The target is a DUF4259 domain-containing protein from Saccharibacillus: MGAWGYGIFENDETMDWQADLVRSEGLDMLRESIERAVGDEDMEAQTASIALGAIAVLAALQEQALNAEFEHMEELQAWIHRHRGTGTELNGKARQVIQQILEQSELKELWEETDEYAEWESTVTGLGERLGE

The starting binder is an antibody Fv, numbered sequentially along each chain: VH: EVQLVESGGGLVQPGGSLRLSCAASGFKSDRAIMDWVRQAPGKGLEWVADVYVYDGSAIYNQRFKGRFTLSVDRSKNTLYLQMNSLRAEDTAVYYCARANPLNGSLEYWGQGTLVTVSS VL: DIQMTQSPSSLSASVGDRVTITCKASQDVRYYLAWYQQKPGKAPKLLIYSISRLHTGVPSRFSGSGSGTDFTLTISSLQPEDFATYYCQQLNTYPWTFGQGTKVEIK

The two are predicted to dock like this:
């Protein structure tokens, strides 16, 4: 797993995942990505990264303007526009997954070994705050 | 704070063996990646291998063709480099380093230990 | 293996000069490019990772830029402690490889 920054899409796993998402229709892939992480006591960094990517997309479906994190991802922006206003039933699970990742996960442990742990933690925490009720 | 101290360097004859140690401290989790990097006198840096501390899996520069083996003793926080069938061209300062596990950059370095392979 | 070629191999400069060192990769290394500083008899120190991000404690006079295969390390105003050898390293594809180094000397 490779990451070049602490942003949700600044890593290989989420970029590969979003490339697949944009070729899909409906919310099944988004839902599956979040649900795979729910209650996973031995959550691998790949599963966590993909779940965070899915949650960032979920938040974007509910926001009026796209966050700068989606800049230069034209196909993903188009996918978000086509599905805008959907997926709010996933918000509860998304928050649960965020809490799991922050409390105990392989991804958290990897970031703890870097000088950017606080920035990563703030980014992930802030993602939960972007979700509606 | 991260601290890395190498030991075990010295003079060895061609064909001989030597085991280098790197005592490590200051890690927050088992998810560290540890590297060996060497530098021949007057030359540049050459990556040797790394190991993921969590499961002991290692990846090697193929230039060393199975002559070098990394291992980690997690109970002592110590990394080892077993070097066999040593050649004159293996003469170098050997550095232990700790990598950022997400991008591979070598954030912390020991002071190095000199290995001299000579008749 | 990805070859990393630095230019120049050496340069002479005065305190206060702007110094630019380039690194060219034989293949696209995406974002996985780091820079190191090494003084004689000392271990290398990480300066920059992910092309342009400063490692903790590195002075802001150091900066990195570039993309793909072409990368640059810049020292905006050279200080006495900056006379050293600088190495780039790619971290995209095993084996990890370094450039041959650029020695920065007092003019």

All structures and outcomes here are a model's predictions, and none has been verified by measurement.

## Variant 1: heavy-chain Arg31

Given the replacement of heavy-chain arginine 31 with tyrosine, the model expects greatly diminished binding. In CDR-H1, the arginine forms salt bridges with target Glu106 and Glu109 and rests against Leu110. Tyrosine retains only Glu109, through packing and a hydrogen bond. A neutral ring seems a poor substitute for a positive charge beside these acids.

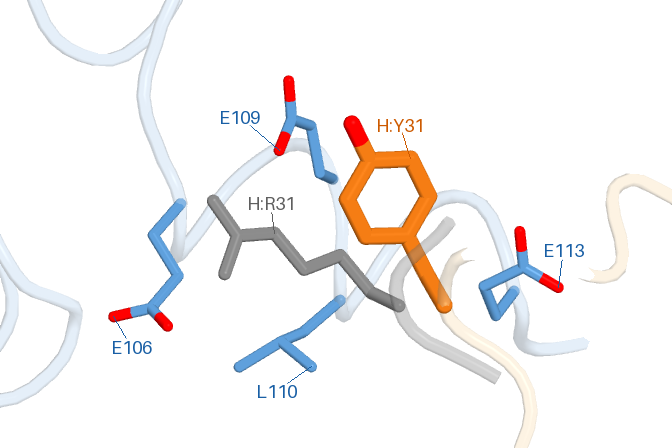
Heavy-chain arginine 31 (gray) to tyrosine (orange), with target Glu106, Glu109, Leu110 and Glu113 in blue. These views use one predicted model apiece and draw its polar contacts as dashes; the discussion ignores those that don't recur across predictions.

## Variant 2: heavy-chain Leu102

The heavy-chain leucine 102 to isoleucine variant falls far below the template, the best design so far, in predicted binding. This CDR-H3 leucine nestles among target Met1, Ala3, Leu110 and Trp111, with a backbone hydrogen bond to Ala3. Isoleucine keeps all this and adds Thr114, though light-chain Arg53 loses its salt bridge to target Glu116. The contacts hardly explain so large a drop; branching nearer the backbone may fit poorly.

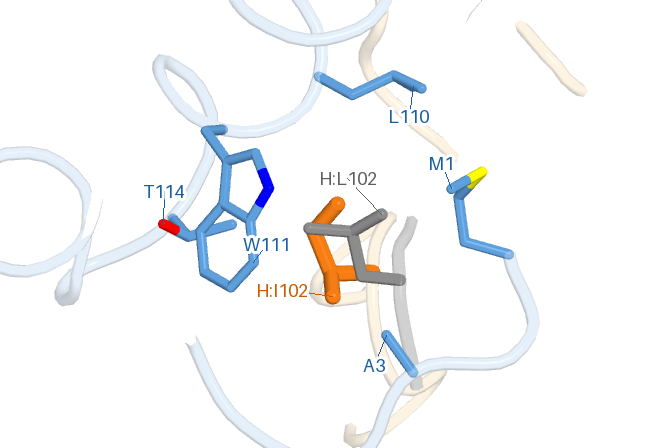
Heavy-chain leucine 102 to isoleucine, among target Met1, Ala3, Leu110, Trp111 and Thr114.

## Variant 3: heavy-chain Pro101

Think of heavy-chain proline 101 to threonine as a downgrade to predicted binding. The CDR-H3 proline lies against target Leu110 and Glu113, packing that threonine trades for a hydrogen bond to the Leu110 backbone. Other residues gain contact with target Asp115, while light-chain Arg53 loses its bridge to Glu116. The ring's shape and stiffness probably count for more than the new bond.

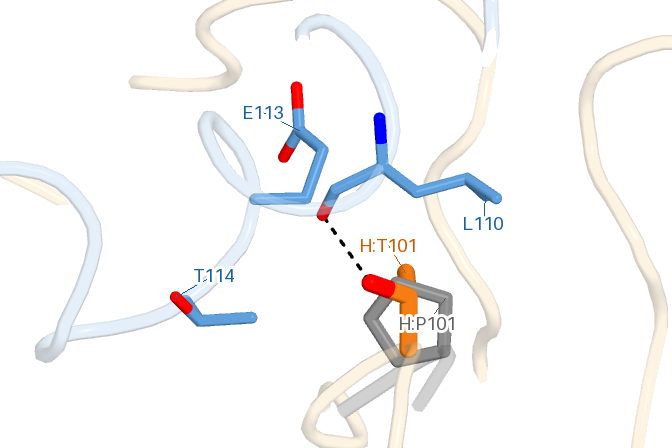
Heavy-chain proline 101 to threonine, beside target Leu110, Glu113 and Thr114.

## Variant 4: heavy-chain Arg98

With heavy-chain arginine 98 changed to glutamate, the modelled binder performs like the template. The CDR-H3 arginine makes a salt bridge to target Glu113 and a hydrogen bond to its backbone, whereas glutamate merely brings like charges together. The contacts don't explain this tolerance. The template keeps arginine.

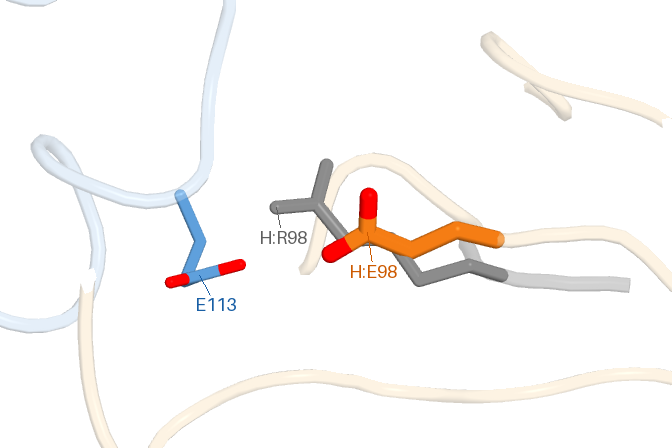
Heavy-chain arginine 98 to glutamate, near target Glu113.

## Variant 5: heavy-chain Glu107

According to the structural model, heavy-chain glutamate 107 to methionine increases binding. The glutamate, in CDR-H3, sits close to the similarly charged target Asp115. Methionine only grazes target Glu113 and Thr114, so relief from repulsion is a likely contributor. Heavy-chain Arg98 loses its hydrogen bond to the Glu113 backbone, but this variant becomes the template.

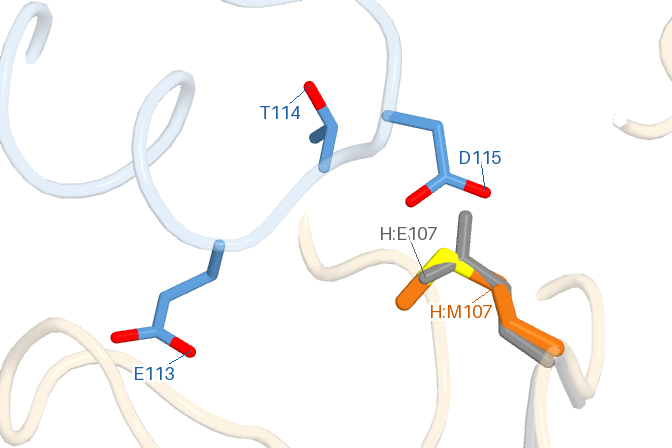
Heavy-chain glutamate 107 to methionine, near target Glu113, Thr114 and Asp115.

## Variant 6: heavy-chain Arg31

The replacement is heavy-chain arginine 31 to tyrosine, now on the Met107 template, and the predicted hold is much looser. This time tyrosine matches arginine's packing against target Glu106, Glu109 and Leu110. The salt bridges still vanish, and heavy-chain Lys28 and Ser29 lose hydrogen bonds to the same helix. Packing apparently cannot stand in for the charge.

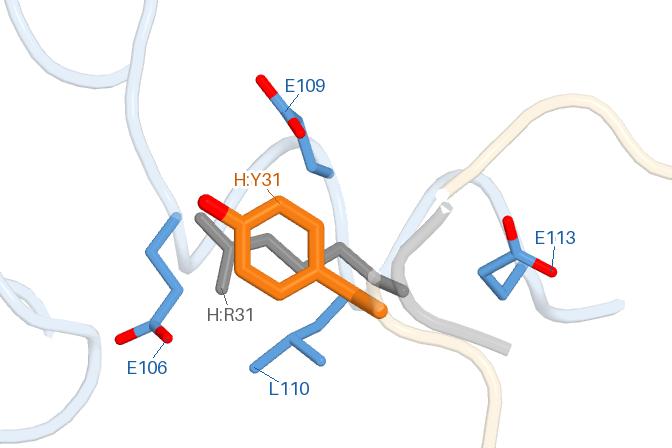
Heavy-chain arginine 31 to tyrosine, with target Glu106, Glu109, Leu110 and Glu113.

## Variant 7: heavy-chain Met107

Given heavy-chain methionine 107 to asparagine, the model expects diminished binding. Methionine's faint contact with target Glu113 and Thr114 shrinks to Glu113 alone. Heavy-chain Arg98 regains its hydrogen bond, but heavy-chain Tyr108 loses one to target Asp115, and heavy-chain Leu102 leaves target Met1. Since asparagine is also neutral, methionine's longer, nonpolar side chain may offer something beyond charge removal.

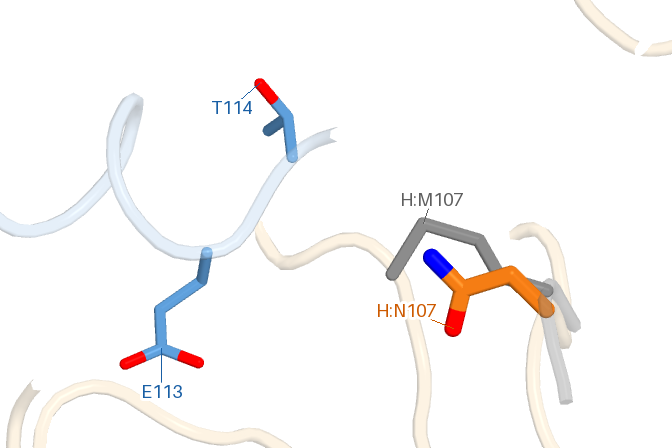
Heavy-chain methionine 107 to asparagine, near target Glu113 and Thr114.

## Variant 8: light-chain Tyr49

The light-chain tyrosine 49 to serine variant parallels the template in predicted binding. This framework tyrosine leans on target Glu116 and hydrogen-bonds to it, while the shorter serine finds no lasting contact. Heavy-chain Tyr108 and light-chain Arg53 also lose hydrogen bonds, though the latter gains packing against target Tyr6. The tyrosine seems dispensable, but the template is unchanged.

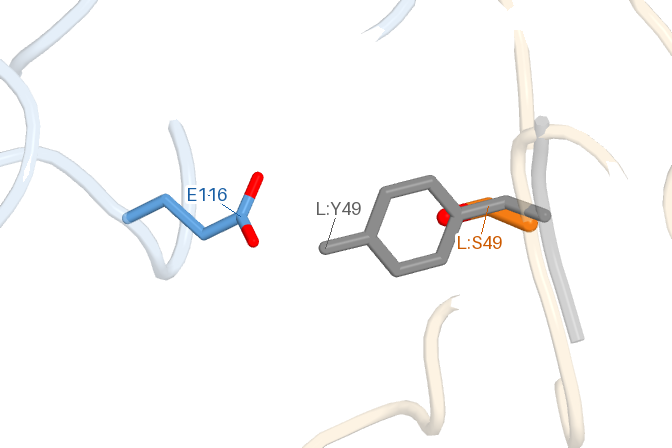
Light-chain tyrosine 49 to serine, near target Glu116.

## Variant 9: heavy-chain Pro101

Heavy-chain proline 101 to aspartate amounts to a large downgrade in predicted binding. The model cannot place this binder with confidence, so its contacts are unknown. Plausibly, losing the ring's fit against target Leu110 and Glu113 hurts, as with threonine, and a negative charge beside Glu113 compounds the damage.

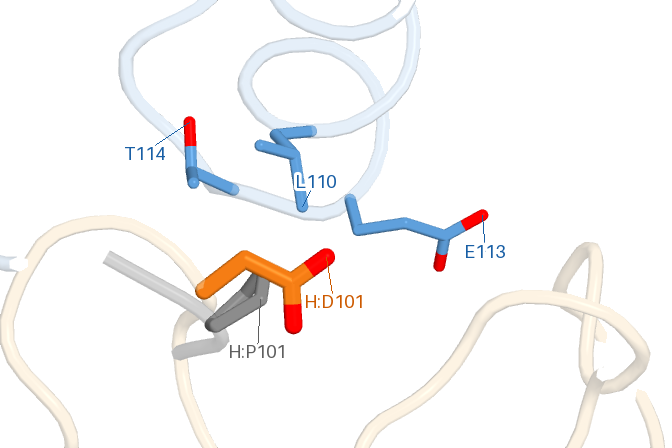
Heavy-chain proline 101 to aspartate, overlaid on the template's pose, with target Leu110, Glu113 and Thr114.

## Variant 10: light-chain Thr56

With light-chain threonine 56 changed to aspartate, computed binding stays level with the template. In CDR-L2, threonine hydrogen-bonds to target Asp115. Aspartate sits against that residue despite their shared charge, with no evident penalty, which suggests a forgiving position. Threonine stays.

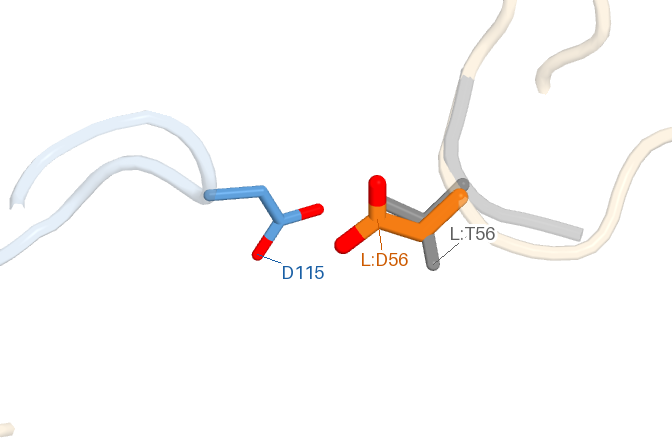
Light-chain threonine 56 to aspartate, beside target Asp115.

## Variant 11: light-chain Tyr32

According to the model, light-chain tyrosine 32 to asparagine decreases binding. The CDR-L1 tyrosine fits against target Gly2, Trp4 and Asp12, hydrogen-bonding to Asp12 and the backbone of Gly2 and Ala3. Asparagine holds none of these, probably for lack of reach and ring surface. Light-chain Ser50 also loses its bond to the target Trp4 backbone.

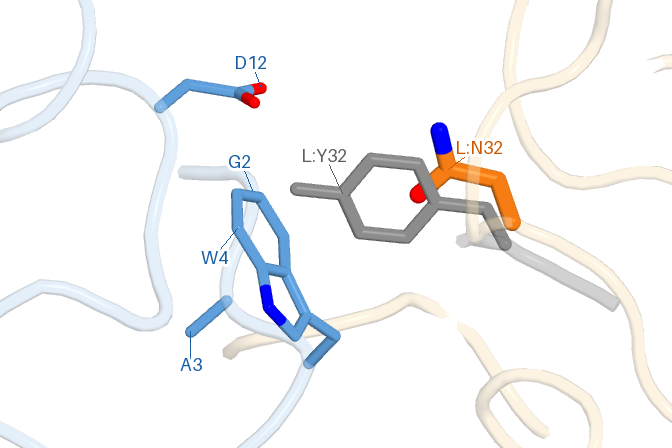
Light-chain tyrosine 32 to asparagine, with target Gly2, Ala3, Trp4 and Asp12.

## Variant 12: light-chain His55

Change light-chain histidine 55 to tyrosine, and the predicted hold is neither tighter nor looser. The CDR-L2 histidine only brushes target Asp115. Tyrosine makes fuller contact, but heavy-chain Tyr108 loses its hydrogen bond to that aspartate, so the effects may cancel. The replacement is not kept.

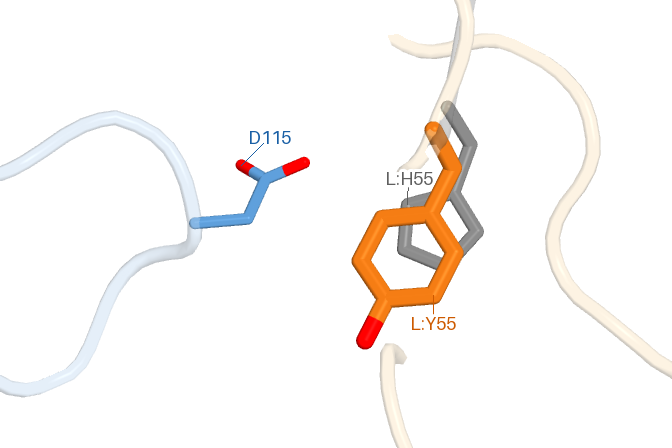
Light-chain histidine 55 to tyrosine, beside target Asp115.

## Variant 13: heavy-chain Arg98

Given heavy-chain arginine 98 to glutamate on the Met107 template, the model expects essentially unaltered binding. Again a salt bridge with target Glu113 gives way to neighbouring negative charges. Seeing this on both templates suggests that the bridge contributes little overall. Arginine remains.

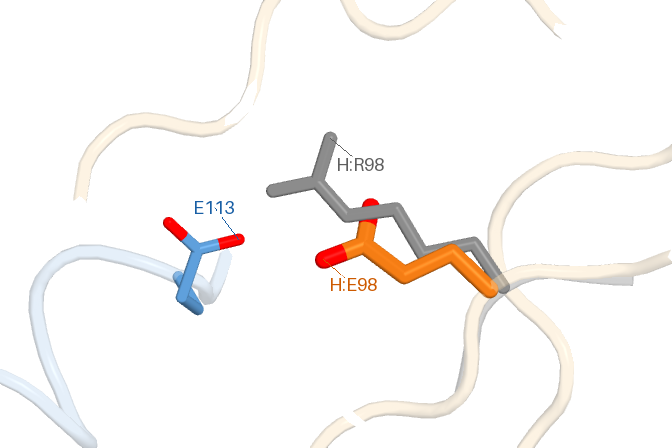
Heavy-chain arginine 98 to glutamate, with target Glu113.

## Variant 14: light-chain Thr56

The light-chain threonine 56 to isoleucine variant roughly matches the template's predicted binding and is not carried forward. Lacking a hydroxyl, isoleucine gives up the hydrogen bond to target Asp115 and just skims it, while heavy-chain Arg98 regains its bond to the target Glu113 backbone. As with aspartate, threonine's bond looks optional.

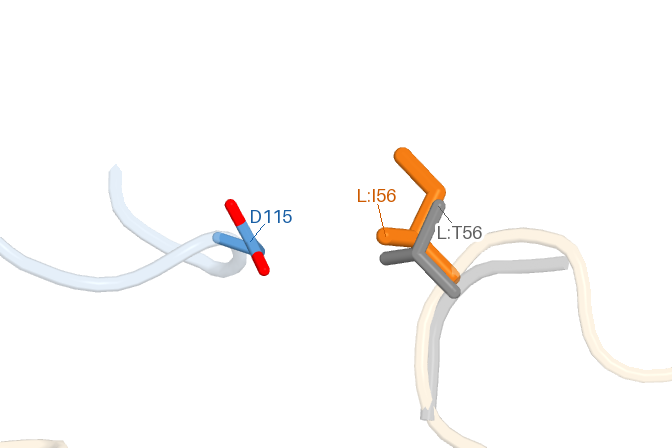
Light-chain threonine 56 to isoleucine, near target Asp115.

## Variant 15: heavy-chain Ser29

Think of heavy-chain serine 29 to isoleucine as a severe downgrade to modelled binding. This CDR-H1 serine hydrogen-bonds to the backbone of target Glu109 and uses both its own backbone and its hydroxyl to hold Glu113. Isoleucine makes no stable contact, and heavy-chain Lys28 and Arg31 lose contacts too. A bulky nonpolar group likely pushes the loop off the helix.

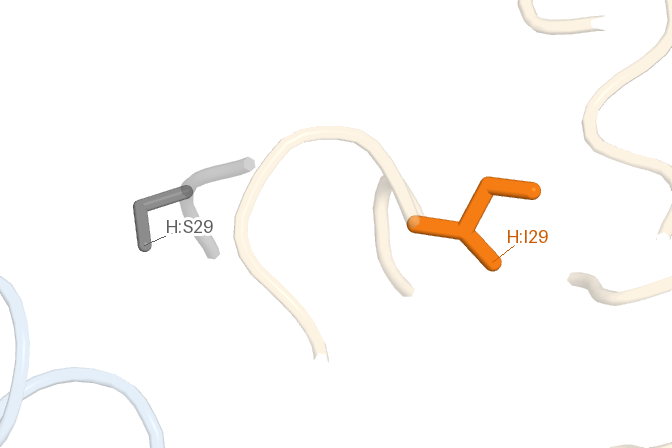
Heavy-chain serine 29 to isoleucine, with the template overlaid on the new pose and no target residue near enough to draw.

## Variant 16: heavy-chain Asn103

With heavy-chain asparagine 103 changed to leucine, the binder is predicted to fall far short of the template. The CDR-H3 asparagine scarcely meets target Ala3, whereas leucine presses against it. However, heavy-chain Ser29 loses hydrogen bonds to target Glu109 and Glu113, and heavy-chain Lys28 parts from target Glu112. The new packing may shift the binder at the expense of CDR-H1.

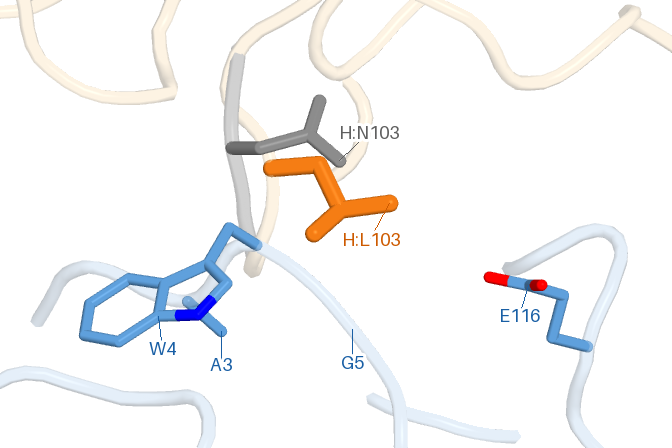
Heavy-chain asparagine 103 to leucine, with target Ala3, Trp4, Gly5 and Glu116.

## Variant 17: heavy-chain Asp30

According to the structural model, heavy-chain aspartate 30 to glycine increases binding. The CDR-H1 aspartate puts a negative charge near target Glu109. Glycine removes it and forms a backbone hydrogen bond to target Glu113. Less repulsion and a more flexible backbone may both help the loop settle, and the replacement is kept.

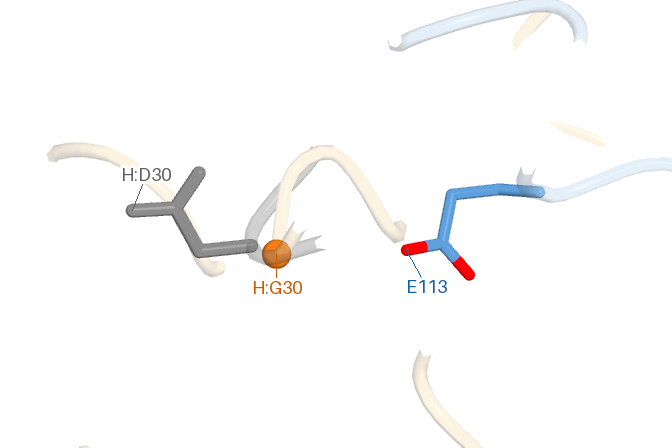
Heavy-chain aspartate 30 to glycine, beside target Glu113.

## The resulting design

The best design combines heavy-chain glutamate 107 to methionine with heavy-chain aspartate 30 to glycine, and its predicted binding is far better than the starting binder's.

Its sequence is: VH: EVQLVESGGGLVQPGGSLRLSCAASGFKSGRAIMDWVRQAPGKGLEWVADVYVYDGSAIYNQRFKGRFTLSVDRSKNTLYLQMNSLRAEDTAVYYCARANPLNGSLMYWGQGTLVTVSS VL: DIQMTQSPSSLSASVGDRVTITCKASQDVRYYLAWYQQKPGKAPKLLIYSISRLHTGVPSRFSGSGSGTDFTLTISSLQPEDFATYYCQQLNTYPWTFGQGTKVEIK

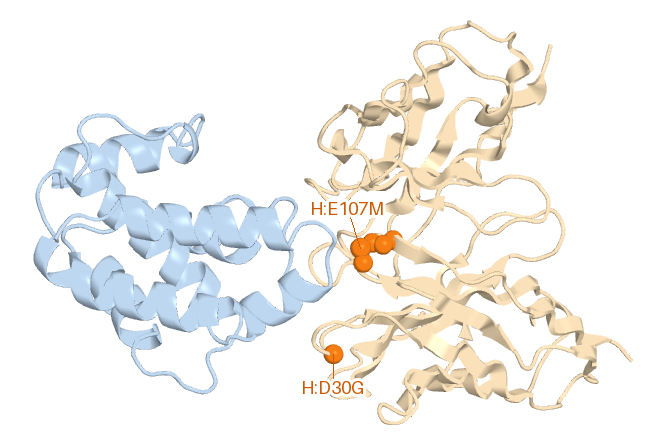
The whole final complex, with the target pale blue, the binder pale orange and the changed side chains as orange spheres.

## What this target wants

The predictions favor a binder that grips both the target's acidic helix, from Glu106 to Glu113, and its N-terminal loop. On the heavy chain, that means a small hydrogen-bonding serine at 29, a positive arginine at 31, proline's ring at 101, and leucine at 102 against target Leu110 and Trp111. On the light chain, Tyr32 supplies a ring and a hydroxyl for target Gly2, Trp4 and Asp12.

They also favor replacing the acids at heavy-chain 30 and 107 with glycine and methionine, respectively. Charge effects are local, however: acids are tolerated at heavy-chain 98 and light-chain 56. Light-chain 49 and 55 likewise accept the replacements tried.

The changes to avoid, by these predictions, are all of those tried at the key positions above, even leucine to isoleucine, along with leucine at heavy-chain 103, where extra packing comes with lost CDR-H1 hydrogen bonds to the helix.